The target was an ABM domain-containing protein from Novosphingobium, possibly a single domain of a longer chain. The binder was a nanobody, numbered here sequentially along its chain rather than by an antibody convention.

Target sequence: MAIGGLVRLVPKPGAEAELLERVRDIVEDVRGEPGNVVAYVLRDDANPDDVLMFELFADDAAIAAHRAAPHSHEKGPKIAALLAKPMESQFVETRESLG

Starting nanobody: EVQLQASGGGLVQAGGSLRLSCAASGRTSRILVMAWFRQAPGKEREFVTAIDWDFGVTSYTDSVKGRFTISRDNAKNTVYLEMNSLKPEDTAVYYCATLASNNDRDPYGEGAYDYWGQGTQVTVSS

The two are predicted to dock like this:
């Protein structure tokens, strides 16, 4: 089973384009992680300035490695500075087997 | 499950500094937010500060802004609370707490947090 998260990032007024670019940048790093299954940057049609992320990882060890990764430390604070409010997140698991 | 171990409390004179630690163990991959709350004698437990695990977004109650700093070390699954310019009214048991799964929770309310440490006493003498 893969595990991961659904994340909503709400930009400060005027930070919309910069937030998207920074999120696209860090997501490219996430896709390079050995334990990443998928990572997407998504648009919410009802709230098009918000940035959504959908990420799945192979297991708990993969999530731990993702959170310890240099790109998380290096790029995360810059993304945080652009948010109007704390990110909204929800853990998810696949109901399907990965085999 | 996540287990939390808070440490670093002690007795200090007003104007002094302390550094608290909260180490998490167990299923730490599920941590979303770690927070410090405090409870002074005869009072309800109140929010002090929090940091989110993924982006490091911090928040502080007004009475500690500019004096307290929360930080994290994700590799060690540990948060730190640097407390400077301490006042007698900061005297309390300080608790760390973690929010490990969240949909629409108020992070300033203690009811949002899934796991709690035992607390560490901070006493600030005048």
């Amino acid at each position: 089973m893969a595990i991961g998260g659904l994340v909503r990032l709400v930009p400060k007024p005027g930070a919309e384009a910069e937030l998207l670019e920074r999120v696209r940048d860090i997501v490219e790093d996430v896709r390079g992680e050995p334990g990443n299954v998928v990572a997407y940057v998504l648009r919410d049609d009802a709230n098009p300035d918000d940035v959504l992320m959908f990420e799945l990882f192979a297991d708990d060890a993969a999530i731990a490695a993702h959170r310890a990764a240099p790109h998380s430390h290096e790029k995360g604070p810059k993304i945080a500075a652009l948010l109007a409010k704390p990110m909204e997140s929800q853990f998810v698991e696949t109901r399907e087997s990965l085999g | 499950e996540v287990q939390l171990q808070a440490s670093g409390g002690g007795l200090v004179q007003a104007g002094g500094s302390l550094r608290l630690s909260c180490a998490a163990s167990g299923r730490t991959s599920r941590i979303l937010v770690m927070a410090w709350f405090r409870q002074a004698p005869g009072k309800e437990r109140e929010f002090v500060t929090a940091i989110d695990w993924d982006f490091g977004v911090t928040s502080y109650t007004d009475s500690v802004k500019g004096r307290f700093t929360i930080s994290r070390d994700n590799a060690k699954n540990t948060v730190y609370l640097e407390m400077n310019s301490l006042k007698p009214e900061d005297t309390a048991v300080y608790y760390c707490a973690t929010l490990a799964s969240n949909n629409d929770r108020d992070p300033y309310g203690e009811g949002a947090y899934d796991y709690w440490g035992q607390g560490t006493q901070v006493t600030v003498s005048s």

The site combined a helical surface, including target Asp60, Arg67, Gly76 and Ala80, with a loop and strand running from Pro86 to Glu93. The starting nanobody engaged it mainly through CDR1 and CDR2. All structures and binding effects described here were computed, not measured. Each mutant was compared with the parent, the best design up to that point.

## Mutant 1

Isoleucine in place of Leu32 (CDR1), with threonine in place of Asp54 and tryptophan in place of Phe55 (both CDR2), was predicted to stabilize the complex. Phe55 had rested on target Gly76 and Met87; the larger indole also reached Met53, Ser72 and Ile79, plausibly burying more nonpolar surface. Position 54 exchanged its salt bridge to target Arg67 for a hydrogen bond and packing, while position 32 shifted from target Phe91 to Ser89. In CDR3, Asn102 gained hydrogen bonds to the target backbone, and Asp104 came near the like-charged target Glu88. The mutations were carried forward together, their separate contributions unresolved.

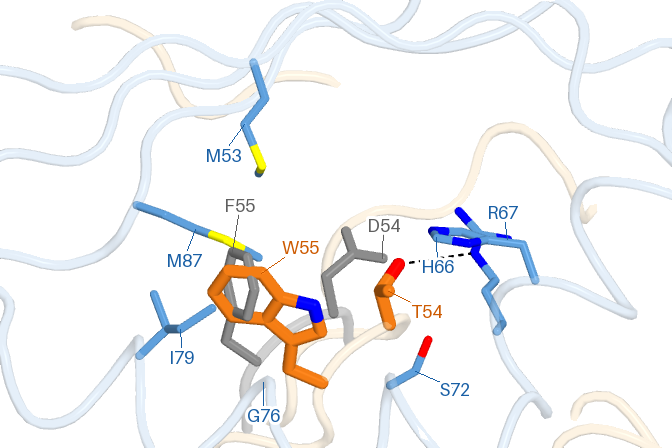
Tryptophan in place of Phe55 and threonine in place of Asp54 near target Met53, Arg67, Gly76 and Met87, with old side chains gray, new ones orange and target residues blue. The close-ups each come from a single predicted structure, whose polar contacts are dashed; the description keeps to bonds found in a majority of the models.

## Mutant 2

Predicted binding was weaker with isoleucine in place of Thr28 (CDR1) and glycine in place of Trp55. Ile28 gained contacts with target Ala64 and Arg67, but glycine kept none of the indole's packing. That loss probably outweighed the gain, although the mutations were not separated. The parent was retained.

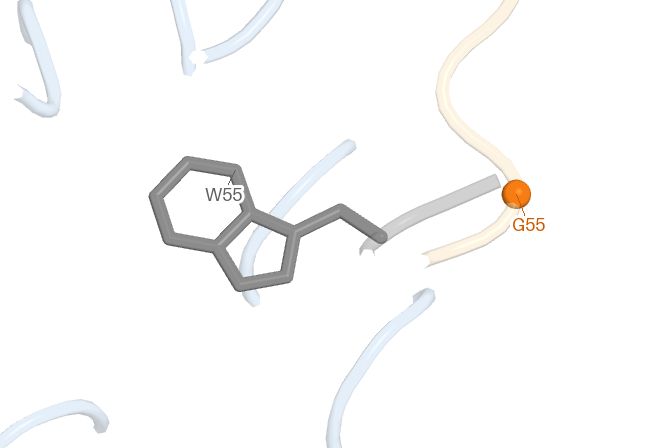
Glycine in place of Trp55, with the old binder laid onto the new pose and no target residue close enough to draw.

## Mutant 3

Leucine in place of Trp55, on its own, was predicted to destabilize the complex and was dropped. The mutant could not be placed reliably on the target, so its contacts were unknown. Leucine was presumably too small to span the patch from target Met53 to Met87.

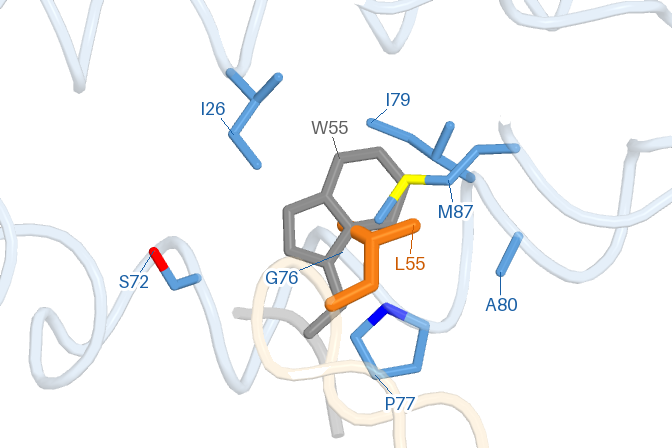
Leucine in place of Trp55, laid onto the parent's pose near target Ile26, Gly76, Ile79 and Met87.

## Mutant 4

With proline in place of Arg27 and aspartate in place of Arg30, both in CDR1, predicted binding was much weaker. Both arginines had formed salt bridges with target Glu93, and Arg30 had also lain against Phe91. No dependable binding geometry emerged. Removing both positive charges and adding a negative one near a target carboxylate was a likely cause, though proline may also have distorted the loop. Neither mutation was kept.

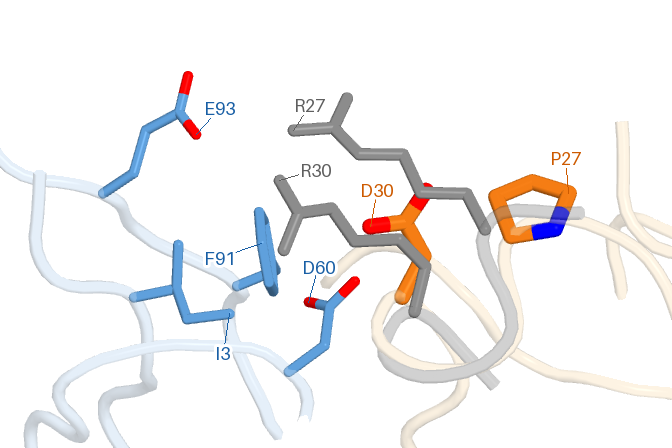
Proline in place of Arg27 and aspartate in place of Arg30, with target Ile3, Asp60, Phe91 and Glu93.

## Mutant 5

Leucine in place of Trp53 (CDR2) and glycine in place of Asp104 (CDR3) together strengthened predicted binding, giving a new parent. Leucine packed against target Arg67 as tryptophan had, and neighboring Thr54 gained contact with target His66. Gly104 only grazed target Glu88, removing a pairing of like charges. Relief of that repulsion was a plausible, but not isolated, source of the gain.

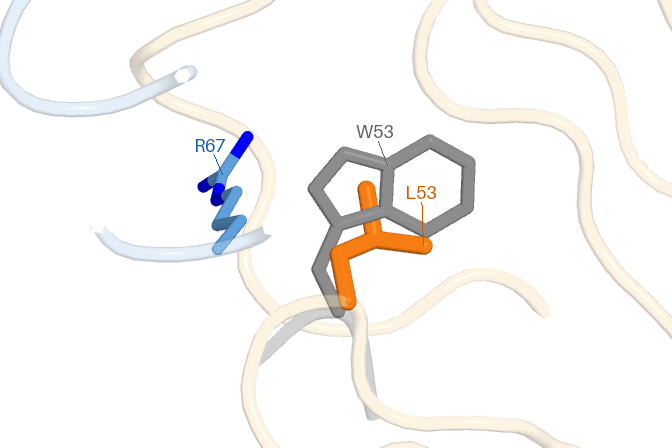
Leucine in place of Trp53 beside target Arg67.

## Mutant 6

Glycine in place of Ser29 (CDR1) and lysine in place of Ser101 (CDR3) left predicted binding essentially unchanged. Position 29 lost its hydrogen bonds to target Asp60 and Arg67, and Lys101 found no stable partner where serine had brushed the strand. New packing by binder Arg30, Ile32 and Asp52 may have compensated. The parent stood.

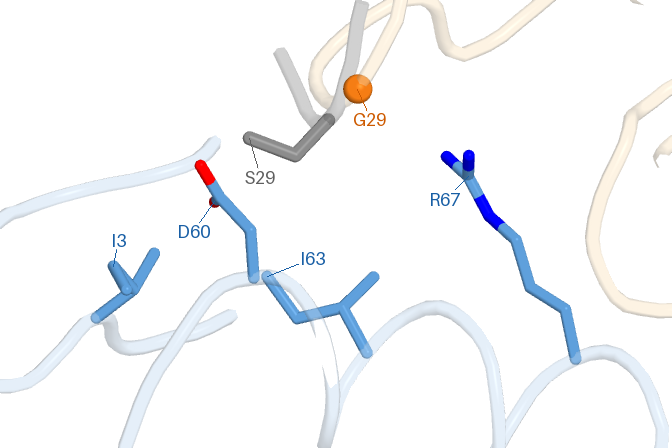
Glycine in place of Ser29 near target Asp60, Ile63 and Arg67.

## Mutant 7

Phenylalanine in place of Trp55, restoring the starting residue, was predicted to destabilize the complex. The smaller ring retained target Met53, Gly76, Ile79 and Met87 and reached Leu9, but lost Ser72 and Ala80. Binder Thr54 and Val57 also lost contact with target His66 and Pro77, respectively. This single mutation suggested that the indole's breadth mattered beyond aromatic character, and tryptophan was kept.

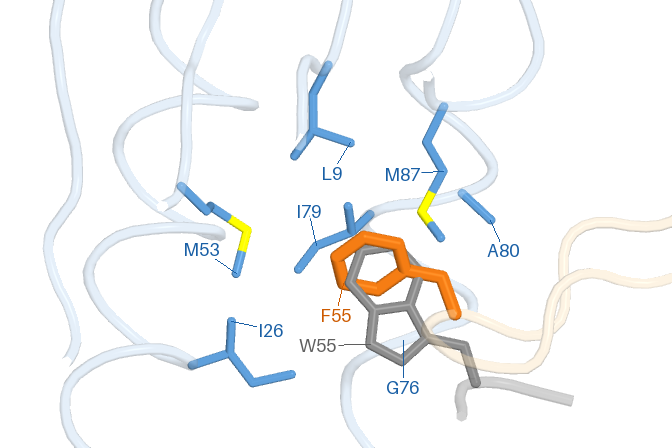
Phenylalanine in place of Trp55 among target Leu9, Met53, Gly76, Ile79, Ala80 and Met87.

## Mutant 8

Isoleucine in place of Leu53, combined with glutamate in place of Asn102 (CDR3), weakened predicted binding. Ile53 still met target Arg67, although Thr54 lost His66. Glu102 preserved the main-chain hydrogen bond with target Ser89 but not the bond to the Met87 backbone. Unlike asparagine, a glutamate side chain cannot ordinarily donate a hydrogen bond, and its charge may have been unfavorable near target Glu88. Neither mutation was tested alone or retained.

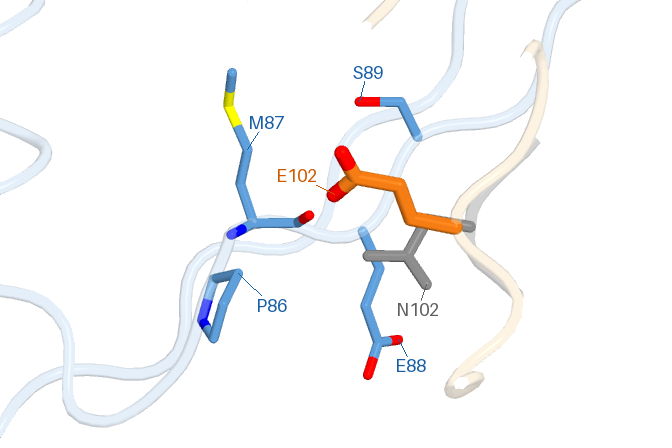
Glutamate in place of Asn102 alongside target Pro86, Met87, Glu88 and Ser89.

## Mutant 9

Alanine in place of Val33 (CDR1) was predicted to stabilize the complex and was carried forward. Neither residue made lasting contact with the target, so the effect was probably indirect. Binder Ala100 gained a main-chain hydrogen bond with target Phe91, Asn102 packed against Glu88, and Asp52 against Met87, while Val57 lost Pro77. The smaller side chain may have let CDR3 settle against the strand.

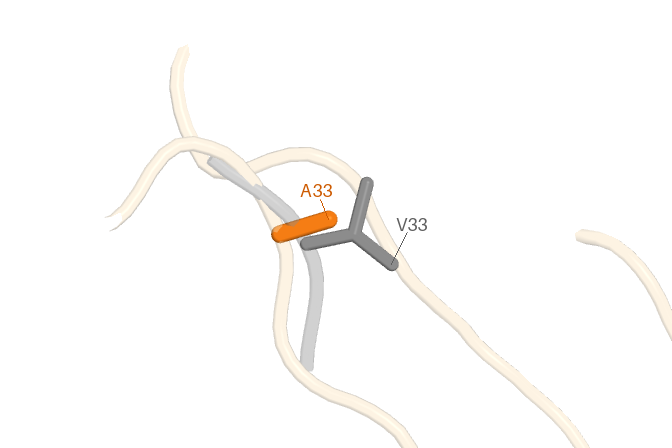
Alanine in place of Val33, with no target residue close enough to draw.

## Mutant 10

Phenylalanine in place of Arg30 had no appreciable effect on predicted binding. Arginine had packed against target Phe91, and the ring extended this to Ile3 and Glu93, but the bond between binder Ala100 and the Phe91 backbone was lost. A large side chain able to pack here apparently sufficed without a positive charge. The parent kept its arginine.

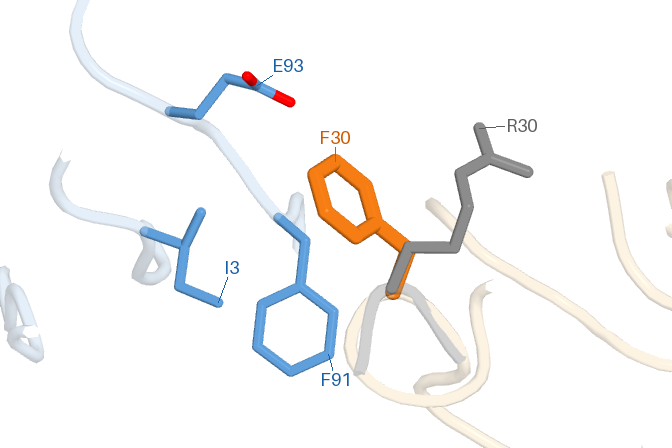
Phenylalanine in place of Arg30 against target Ile3, Phe91 and Glu93.

## Mutant 11

Predicted binding was stronger with leucine in place of both Ala100 and Pro107 in CDR3, and this mutant became the parent. Leu100 gave up the main-chain bond with target Phe91 and only skimmed the strand. Leu107 reached target Pro86, whereas the proline it replaced had no stable partner. Binder Arg30 and Ile32 gained packing against target Ile3 and Phe91, respectively. Added nonpolar contact may have outweighed the lost hydrogen bonding, but neither leucine could be credited alone.

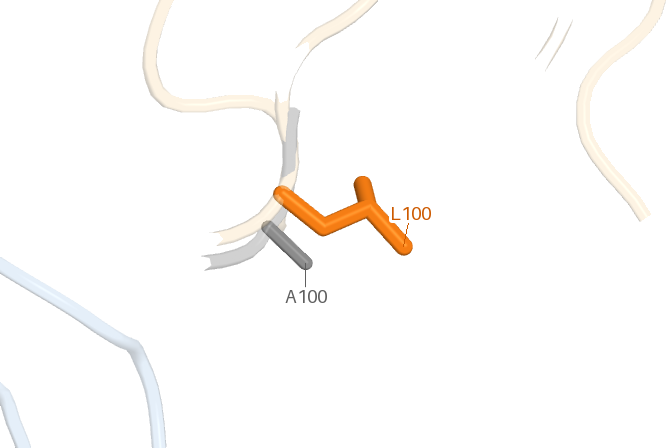
Leucine in place of Ala100, with no target residue close enough to draw.

## Mutant 12

Serine in place of Arg30 together with tyrosine in place of Trp55 was predicted to destabilize the complex substantially. Ser30 still touched target Phe91, but lost Ile3 and the salt bridges Arg30 now made with Asp60 and Glu93. Tyr55 held target Gly76 and Met87 and reached Ile26, while losing Ser72, Ile79 and Ala80. Weakening the CDR1 and CDR2 anchors at once probably explained the size of the effect. Both mutations were discarded.

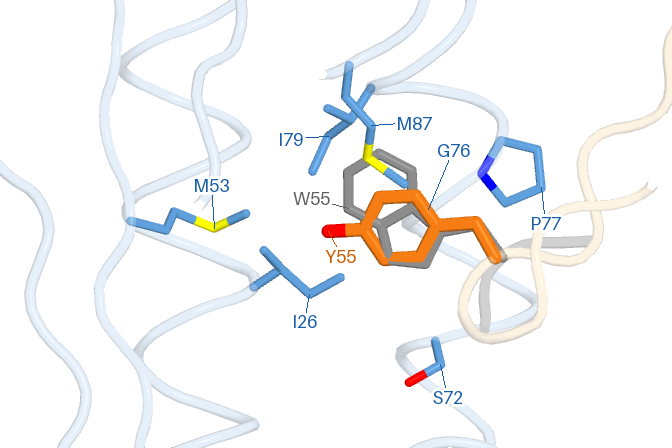
Tyrosine in place of Trp55 near target Ile26, Gly76, Ile79 and Met87.

## Mutant 13

Lysine in place of Arg105 (CDR3) gave stronger predicted binding and was carried forward. Neither side chain engaged the target consistently, and binder Asn103 lost a hydrogen bond to target Gln90. The contacts did not explain the improvement.

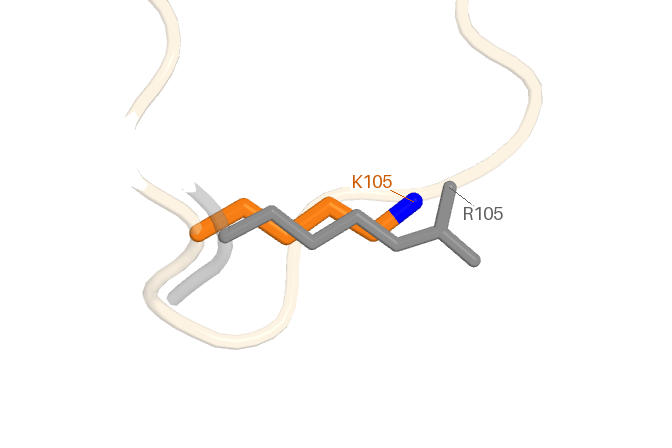
Lysine in place of Arg105, with no target residue close enough to draw.

## Mutant 14

Threonine in place of both Arg27 and Ile32 made predicted binding much weaker, and the parent was retained. Thr27 lost the salt bridge to target Glu93. Thr32 still met target Phe91, but with a smaller, more polar side chain. Trp55 also shifted, gaining target Met53 and losing Ala80. As in mutant 4, a large loss accompanied removal of Arg27, implicating that residue without isolating it.

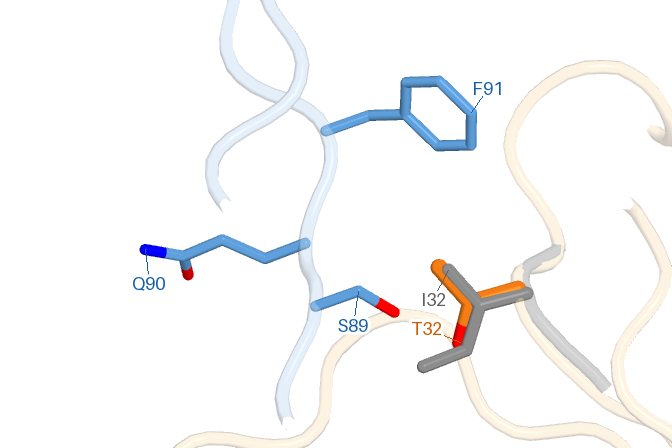
Threonine in place of Ile32 beside target Ser89, Gln90 and Phe91.

## Mutant 15

Asparagine in place of Ser29 was predicted to leave the stability of the complex about the same and was not adopted. Asn29 stayed against target Asp60 but lost serine's hydrogen bonds to Asp60 and Arg67. In keeping with mutant 6, these bonds appeared dispensable.

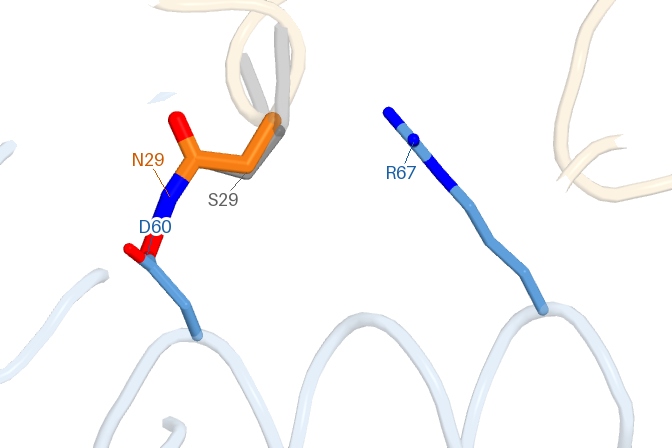
Asparagine in place of Ser29 near target Asp60 and Arg67.

## Mutant 16

Aspartate in place of Trp55 was predicted to destabilize the complex severely and was not kept. No trustworthy placement on the target was obtained. A short, charged side chain would be expected to forfeit the indole's packing and be costly to bury near target Ile79, Ala80 and Met87.

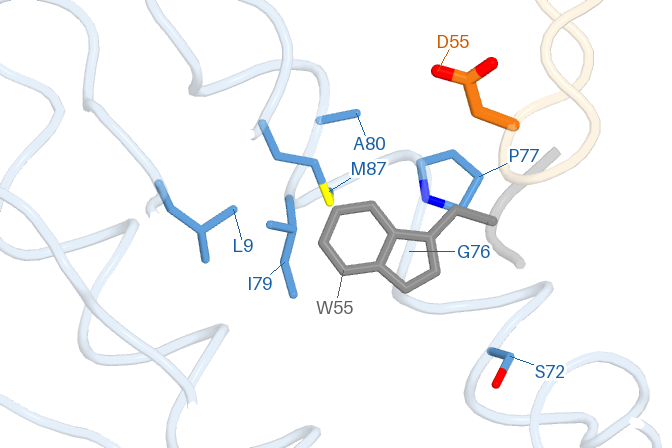
Aspartate in place of Trp55, with target Gly76, Ile79, Ala80 and Met87.

## Final design and target preferences

Mutant 13 was the best design overall, with a confidently modelled interface and much stronger predicted binding than the starting nanobody. It carried Ile32, Ala33, Leu53, Thr54, Trp55, Leu100, Gly104, Lys105 and Leu107.

Final nanobody: EVQLQASGGGLVQAGGSLRLSCAASGRTSRIIAMAWFRQAPGKEREFVTAIDLTWGVTSYTDSVKGRFTISRDNAKNTVYLEMNSLKPEDTAVYYCATLLSNNGKDLYGEGAYDYWGQGTQVTVSS

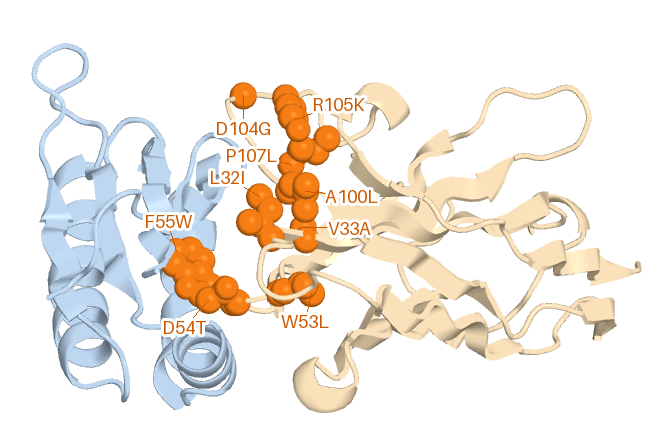
The final complex, with the target pale blue, the binder pale orange and side chains that differ from the start as orange spheres.

The predictions most clearly favored tryptophan at binder position 55, spread over target Ser72, Gly76, Ile79, Ala80 and Met87. Beside it, Leu53 and Thr54 packed against target Arg67 and His66, with no salt bridge required. In CDR1, the favored pattern was a positive charge at 27 facing target Glu93, a large side chain such as arginine or phenylalanine at 30, and a hydrophobic residue at 32 against target Phe91; position 29 was tolerant. In CDR3, the better designs had a neutral hydrogen-bond donor at 102 along the target backbone and leucine at 107 against target Pro86. Evidence for these CDR1 and CDR3 preferences came largely from combined mutations, whereas Ala33 and Lys105 each helped alone without steady target contact. The predictions argued against smaller or charged residues at 55, against losing the CDR1 salt bridges to Glu93, and against acidic side chains near target Glu88.